The target is ADP-ribosylation/crystallin J1, or possibly just one domain of it.

Target sequence: MSSQPATTTLWRPTGPKELDLVRQSGWHAWPPRLPEQPIFYPVLNEDYAIRIARDWNVKHDGAGFVTRFEVESEFLSRYPVQQVGGRTILELWVPAEELDEFNAHIVGEIRLTHEFSHREAPVPEGEGPVAGEPAAGAPHT

Starting binder sequence: NEEIEEIMIELNMLVSFFKNAKYAIKLKKALARLFAKIGDGMSKEEFESKFKEIKEILSKSSKYSSKSDRDEIYYLLYLLMILAIASQ

This is the structural model for those sequences.
């Protein structure tokens, strides 16, 4: 047993609207689920989150983002790890009604680690900002 | 194998957006069982049986998803079967 609370690193791929709400929280909390999305799905592998943000969120939301955050491991023990593919395709299923309690066990801040944009057509040499035009901006829209 | 994982991820994302928690969870659990069996090796007959299970859940929950999304799920399941069997 750890001499201080052990934490588990989780990731969440997301779109611009949810990210803005996280920013408004001061980078401390995930927003309440919409009525039609009654489950919060954090993931346990960074590459899995990247693949969702780049492929799903860009396609459906216009932009995709990967966030990283830590949660007390003992609290997380209530959620079975759900394998939904290969050995690294791992996620948790957090019911919407438990999200406030989940947020209370986040340690530190939610950190933005990757950004993807639909406006950037496939670029062979890489992802993200290129010289002269950052991929992530704060447009007034 | 990477193509198989991409299809699994896409399927999981499509069912995660079902507008009803009960059916979303049912579908995700059915998919997870299918994906686990693919990892263990699965005959075409076993795959078709699991596909029929998922198809029935989709039919019973059709008001919580678009026909376009359901058709995409059917297509991806067939593609998954082809790739998984070919890789065995």
């Amino acid at each position: 047993m750890s001499s201080q609370p052990a934490t588990t690193t989780l990731w969440r791929p997301t779109g611009p609207k949810e990210l803005d709400l996280v920013r408004q929280s001061g980078w401390h909390a995930w927003p309440p689920r919409l009525p039609e999305q009654p489950i919060f799905y954090p993931v346990l592998n960074e590459d899995y989150a990247i693949r969702i943000a780049r492929d799903w969120n860009v396609k459906h939301d216009g932009a995709g983002f990967v966030t990283r955050f830590e949660v007390e491991s003992e609290f997380l023990s209530r959620y079975p790890v759900q394998q939904v593919g290969g050995r690294t395709i791992l996620e948790l299923w957090v019911p919407a009604e438990e999200l406030d309690e989940f947020n209370a066990h986040i340690v530190g801040e939610i950190r933005l680690t990757h950004e993807f944009s639909h406006r950037e057509a496939p670029v062979p040499e890489g992802e993200g900002p290129v010289a002269g035009e950052p991929a992530a901006g704060a447009p007034h829209t | 194998n990477e193509e198989i994982e991409e299809i699994m991820i896409e399927l999981n994302m499509l069912v995660s957006f079902f507008k009803n928690a009960k059916y979303a969870i049912k579908l995700k659990k059915a998919l997870a069982r299918l994906f686990a069996k693919i990892g263990d090796g699965m005959s075409k007959e076993e795959f078709e049986s699991k596909f029929k299970e998922i198809k029935e859940i989709l039919s019973k929950s059709s008001k919580y998803s678009s026909k376009s999304d359901r058709d995409e799920i059917y297509y991806l399941l067939y593609l998954l079967m082809i790739l998984a069997i070919a890789s065995q």

Every structure and binding change described here is a computed prediction, unconfirmed by measurement.

Does M13F+A21M help or hurt the starting binder?

Prediction: It hurts, badly. In the binder's first helix, Phe13 sits against the target's Ile52 and Trp56, as methionine does. In the second helix, Met21 extends alanine's contact with target Pro38 to Ile39 and Pro95. However, binder Met8 loses target Gly85, and binder Leu14 loses target Trp56. The extra bulk may shift the helices, though neither replacement can be blamed alone. The starting design remains the parent, the best so far and the base for the next mutant.

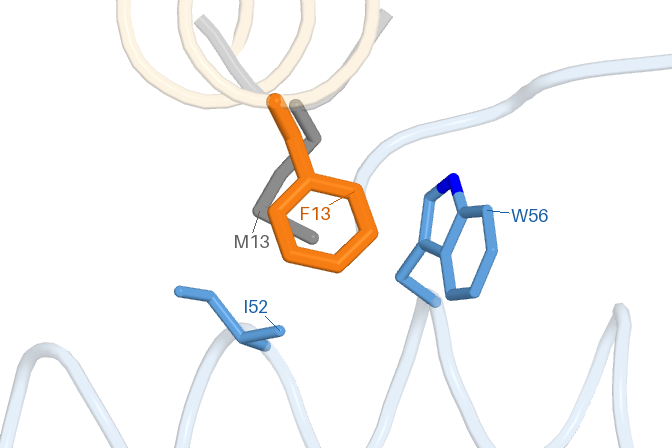
M13F beside target Ile52 and Trp56, with the old side chain in gray, the new one in orange and target residues in blue. Throughout, dashed lines are the polar contacts of just the one model drawn; some don't hold up in repeat predictions, and the text doesn't count them.

Does A24S affect how the binder holds the target?

Prediction: It seems to, and binding weakens sharply. Ala24, in the binder's second helix, has no lasting contact with the target, yet with serine there the model cannot place the binder reliably. No lost contact explains this. Serine is more polar and less helix-friendly than alanine, and either property could matter.

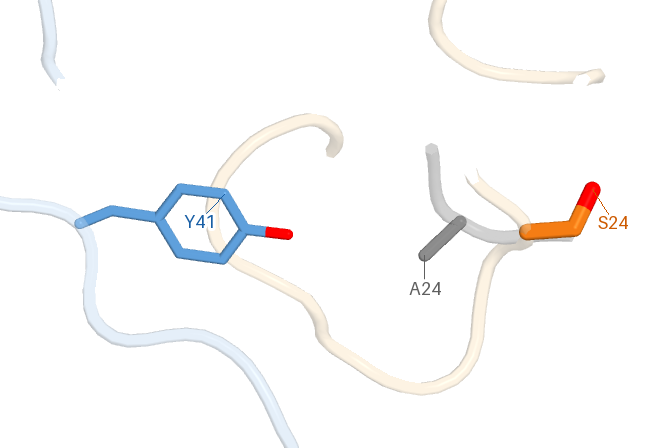
A24S laid onto the parent's pose, with target Tyr41.

In which direction does I9Y+K28I push binding?

Prediction: Steeply downward. In the parent, Ile9 of the first helix nestles against the target's Tyr48, Arg51 and Ile89. Lys28 of the second helix lies against target Tyr41 and Trp93 and forms a salt bridge with Glu91. The mutant has no dependable binding mode. Tyrosine may crowd its site, and isoleucine cannot form the salt bridge, but their effects are not separable here.

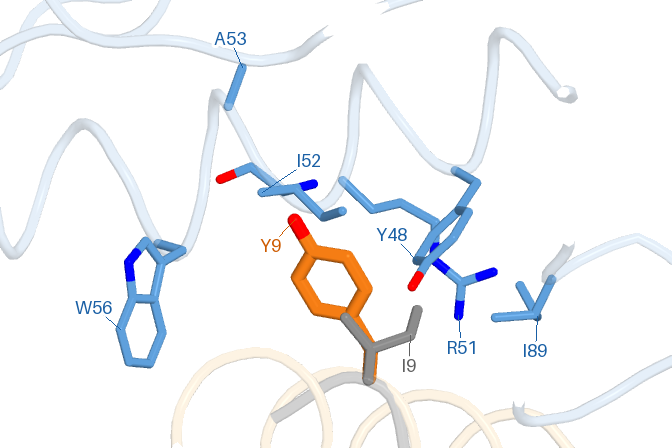
I9Y laid onto the parent's pose, with target Tyr48, Arg51, Ile52, Trp56 and Ile89.

Suppose E10D is introduced: does binding drop?

Prediction: No, it stays level. Glu10, in the binder's first helix, only grazes the target's Trp56 and Lys59, and the shorter aspartate grazes just Trp56. The charge is preserved and little contact is at stake, which probably explains the tolerance. The parent keeps glutamate.

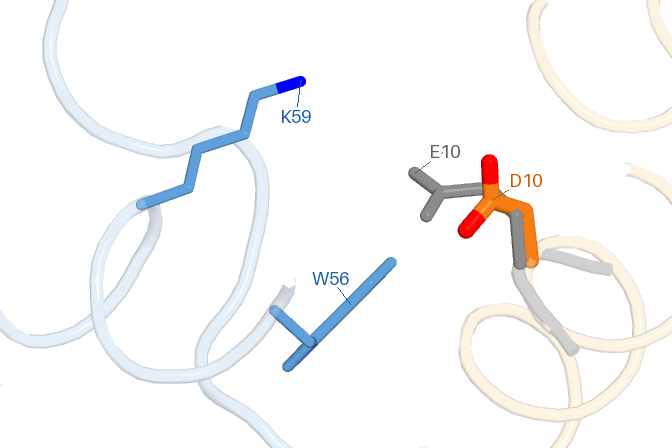
E10D near target Trp56 and Lys59.

Would I9Q be worth keeping?

Prediction: No, binding declines. The binder's Gln9 makes a hydrogen bond to target Arg51 but gives up isoleucine's packing against Tyr48, Arg51 and Ile89. Binder Glu5 also loses its salt bridge to that arginine. A polar bond appears to be poor compensation for a snug hydrophobic fit here.

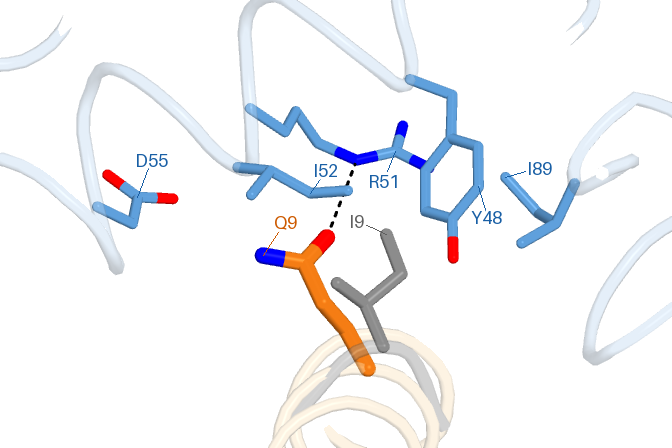
I9Q among target Tyr48, Arg51, Ile52, Asp55 and Ile89.

Is A21L+K28A a help or a hindrance?

Prediction: A severe hindrance. Leucine adds bulk where the binder's Ala21 meets target Pro38, while alanine removes the long, charged side chain that reaches target Tyr41, Glu91 and Trp93. No convincing complex emerges. Losing Lys28 is a plausible cause, although leucine may contribute too.

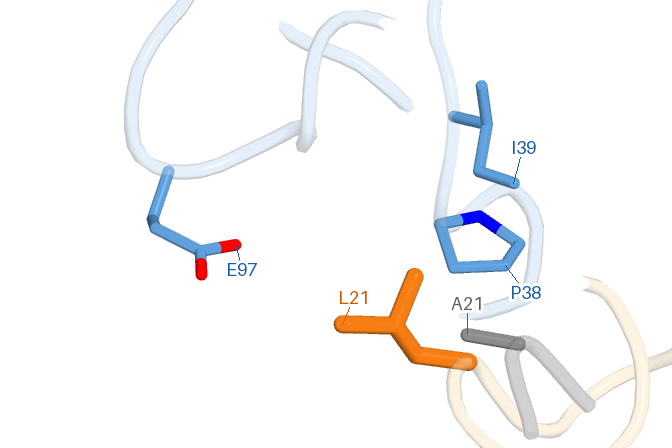
A21L near target Pro38, Ile39 and Glu97.

Does K28T make a difference to binding?

Prediction: It appears to, with binding much weaker. The binder's Thr28 still touches target Trp93, but loses Tyr41 and the salt bridge to Glu91. Binder Asn12 also trades its hydrogen bonds with target Tyr48 and Glu91 for one to the backbone of Val84. This mutant isolates position 28, and suggests that lysine's reach, its charge or both are needed.

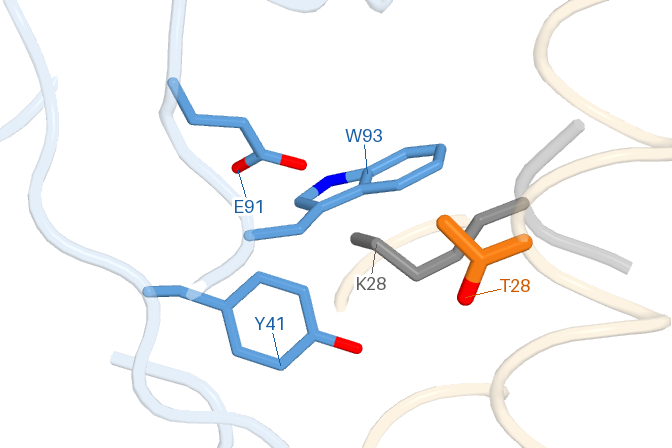
K28T with target Tyr41, Glu91 and Trp93.

Which way does S16F move binding?

Prediction: Far downward. Ser16, in the binder's first helix, rests against target Tyr41, and phenylalanine does too. Around it, the contacts rearrange: binder Asn12 leaves target Tyr48 and Glu91 for the Val84 backbone, and binder Glu5 gains a hydrogen bond to the backbone of target Gly86. The ring probably needs more room than this spot offers, nudging the helix aside.

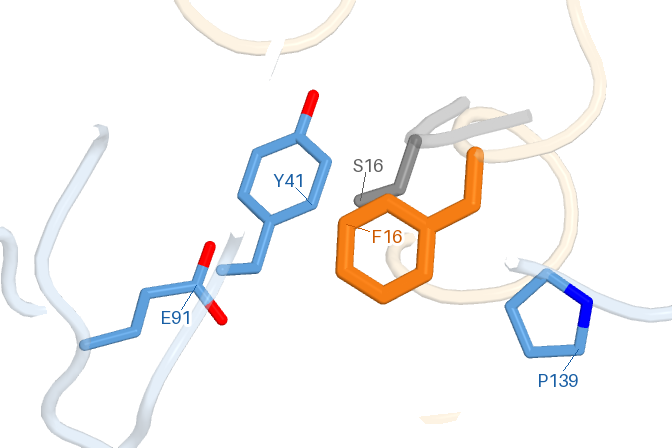
S16F with target Tyr41, Glu91 and Pro139.

Assume A21R+F35Y is introduced. Does binding fall?

Prediction: No, it rises. Where the binder's Ala21 touches only target Pro38, arginine stretches across Pro38, Ile39 and Pro95 and forms a salt bridge with Glu97. Its hydrocarbon stem suits that nonpolar patch, and its tip suits the acid beyond.

Further along the second helix, the move from phenylalanine to tyrosine shifts position 35 from target Val84 and Gly85 to Gly85 and Gly86. Binder Glu5 gains a hydrogen bond to the Gly86 backbone, while binder Met8 loses Gly85. The credit belongs to the pair, and this mutant becomes the parent.

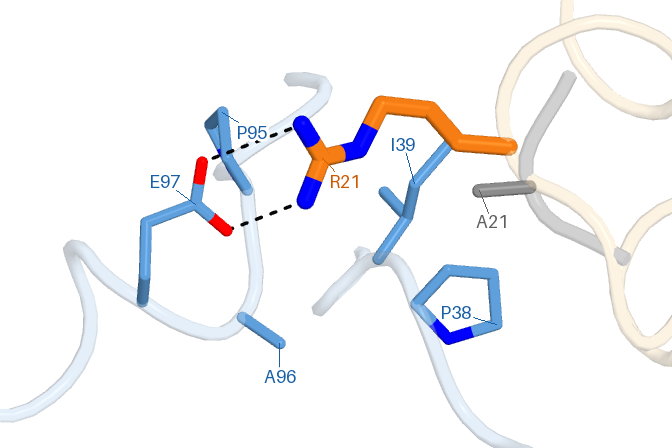
A21R with target Pro38, Ile39, Pro95, Ala96 and Glu97.

Is K28W worth adopting in this parent?

Prediction: No, binding declines steeply. The binder's Trp28 keeps contact with target Tyr41 and Trp93 but cannot pair with Glu91. Binder Asn12 again swaps target Tyr48 and Glu91 for the Val84 backbone, and binder Glu5 loses its bond to target Gly86. Since both a small and a large neutral residue fare poorly here, the positive charge looks important.

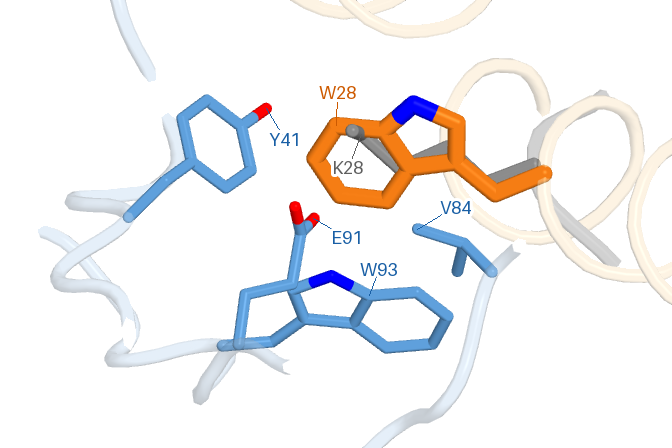
K28W with target Tyr41, Val84, Glu91 and Trp93.

Does R21A+Y35R help or hurt?

Prediction: Neither. Back as alanine, binder position 21 retains target Pro38 and Ile39 but loses Pro95 and the Glu97 salt bridge. Binder Arg35 touches target Gly85 but not Gly86.

In the binder's first helix, Glu2 takes over the salt bridge to target Arg51 from Glu5, which also leaves target Ile89. Binder Asn12 loses target Tyr48 and gains the Val84 backbone. These shifts may offset one another, so Arg21 seems dispensable in this combination. The parent is unchanged.

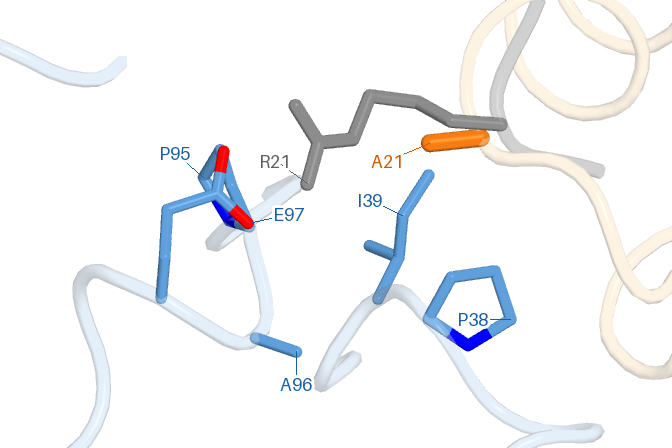
R21A with target Pro38, Ile39, Pro95, Ala96 and Glu97.

Does N12H+I25V alter binding?

Prediction: It doesn't appear to. The binder's His12 stays against target Val84 but lacks asparagine's hydrogen bonds to Tyr48 and Glu91. In the second helix, the smaller Val25 keeps target Trp93 and lets go of Ile39. Neither replacement is kept, but the result is instructive: losing Asn12's bonds may not be what harms the earlier mutants at positions 16 and 28.

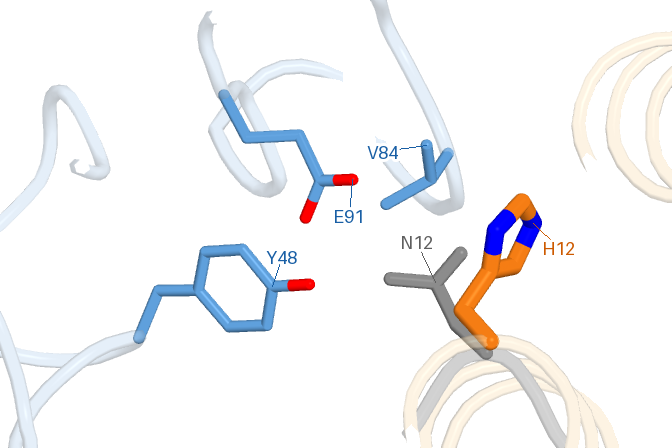
N12H with target Tyr48, Val84 and Glu91.

In which direction does E6R+A32S take binding?

Prediction: Nowhere; it stays put. In this parent, binder Glu6 only brushes target Arg51, and so does arginine, despite the reversed charge. In the second helix, Ser32 turns alanine's glancing contact with target Gln83 into a hydrogen bond to its backbone. Both positions may be too peripheral to matter much, or their effects may cancel. The parent stands.

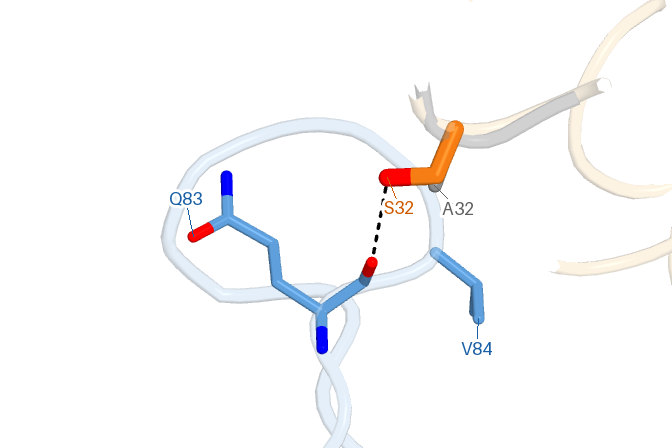
A32S beside target Gln83 and Val84.

If K29I+Y35F is introduced, does binding drop?

Prediction: Yes, it drops. The binder's Ile29 rests on target Trp93, as lysine does, while Phe35 contacts target Val84 in place of tyrosine's Gly85 and Gly86. The cost could come from leaving that glycine stretch of loop, or from replacing a flexible, charged side chain with a branched, nonpolar one. This pair cannot tell us which.

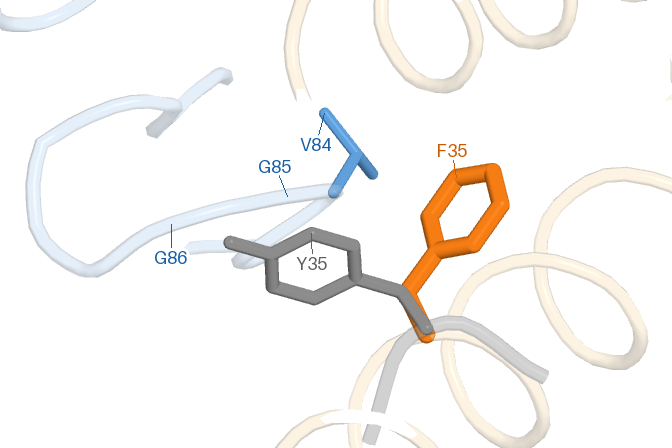
Y35F with target Val84, Gly85 and Gly86.

Would M8I earn its place?

Prediction: Not especially, as binding barely changes. Met8, in the binder's first helix, has no consistent target contact in this parent, and isoleucine only skims target Val84. Exchanging hydrophobic residues at the margin seems to offer little, so methionine stays.

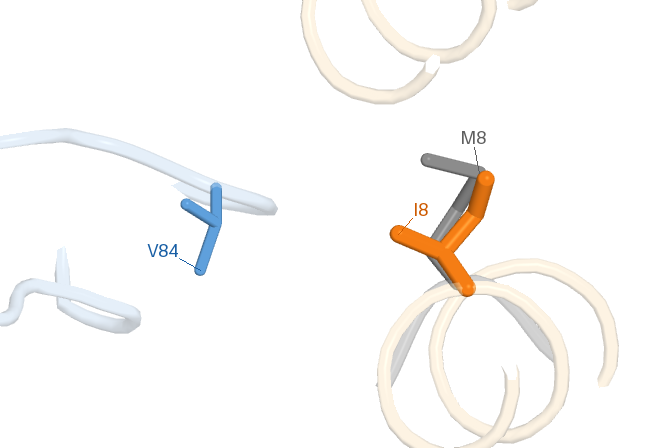
M8I near target Val84.

Does A24I help or hurt?

Prediction: It helps. The parent's Ala24 just grazes target Tyr41, whereas isoleucine settles against target Pro38 and Ile39. Binder Ser16 gains a backbone hydrogen bond to target Tyr41, although binder Ile25 gives up target Ile39. A larger hydrophobic side chain apparently fills spare room beside this loop. That also fits the poor showing of small, polar serine in the starting design. This mutant becomes the parent.

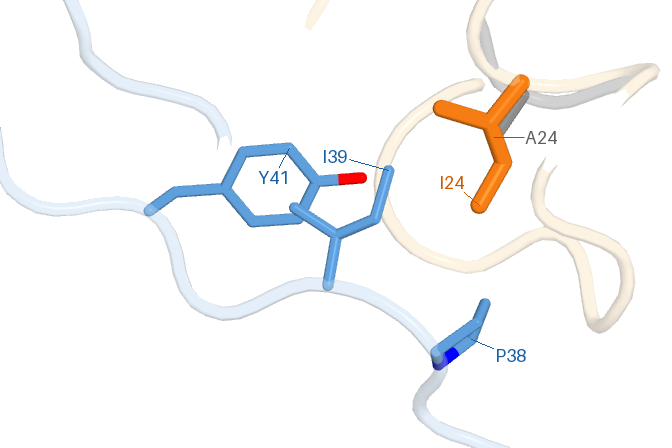
A24I with target Pro38, Ile39 and Tyr41.

Does N12H+M13Q change how well the binder holds on?

Prediction: Not noticeably. The binder's His12 again forgoes hydrogen bonds to target Tyr48 and Glu91, this time bonding to the Val84 backbone while still touching that residue. Binder Gln13 preserves methionine's contacts with target Ile52 and Trp56, perhaps because it is similarly long and flexible. Binder Ser16 loses its backbone bond to target Tyr41. With no net gain, the parent stays.

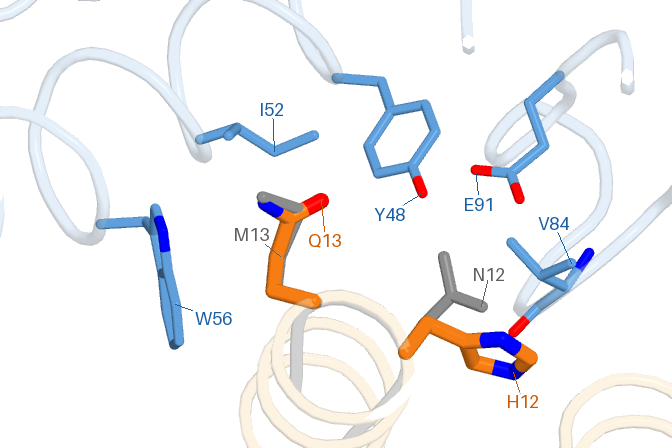
N12H+M13Q with target Tyr48, Ile52, Trp56, Val84 and Glu91.

Which way does K28P+Y35F push binding?

Prediction: Sharply downward. The model finds no trustworthy placement for this mutant. Proline removes the binder lysine that engages target Tyr41, Glu91 and Trp93, and it tends to disrupt helices. Phenylalanine removes the hydroxyl from binder Tyr35, which lies against target Gly85 and Gly86. Earlier mutants make proline the likelier cause, though it is not tested alone.

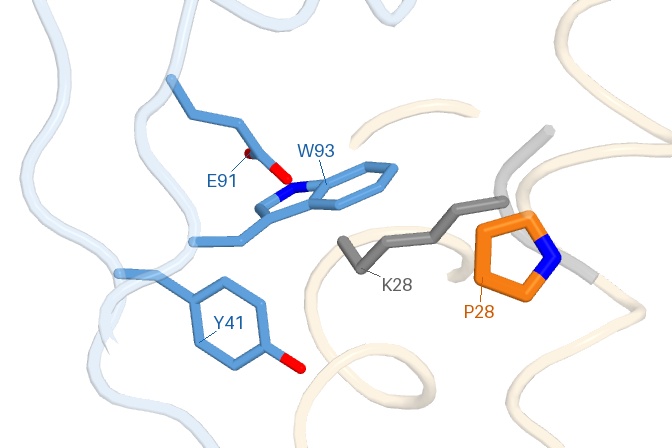
K28P laid onto the parent's pose, with target Tyr41, Glu91 and Trp93.

The best design overall carries A21R+A24I+F35Y. It is predicted to bind far better than the starting design, and its interface is modelled with confidence.

Final binder sequence: NEEIEEIMIELNMLVSFFKNRKYIIKLKKALARLYAKIGDGMSKEEFESKFKEIKEILSKSSKYSSKSDRDEIYYLLYLLMILAIASQ

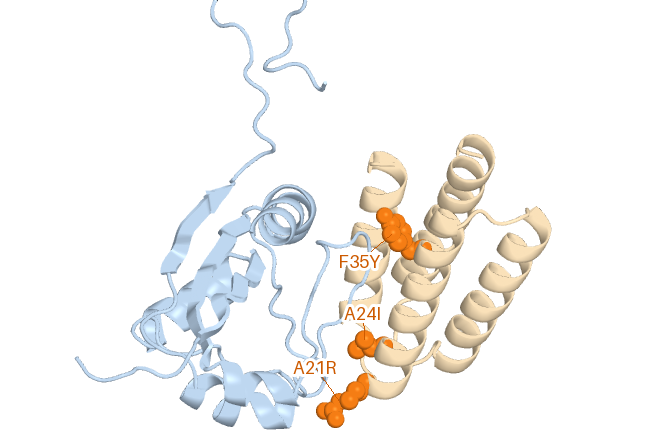
The final complex, with the target in pale blue, the binder in pale orange and side chains that differ from the start as orange spheres.

So what does this target want? On the binder's second helix, the predictions most strongly favor lysine at 28, lying against target Tyr41 and Trp93 with its charge meeting Glu91. They also favor a hydrophobic side chain such as isoleucine at 24, against target Pro38 and Ile39. Arginine at 21, reaching target Glu97, and tyrosine at 35, on the target's glycine loop, are favored as a pair, though alanine at 21 with arginine at 35 does about as well.

On the first helix, the predictions favor isoleucine at 9, against target Tyr48 and Ile89, and a small residue at 16, beside target Tyr41. Binder Met13, Leu14 and Phe17 cover target Trp56, although the last two are never varied. Binder positions 6, 8, 10, 12, 13, 25 and 32 each tolerate at least one alternative, mostly tested in pairs.

The predictions argue against removing the binder's Lys28, placing polar residues at 9 or 24, or putting a bulky ring at 16. They give little reason to chase a new hydrogen bond at the expense of hydrophobic packing.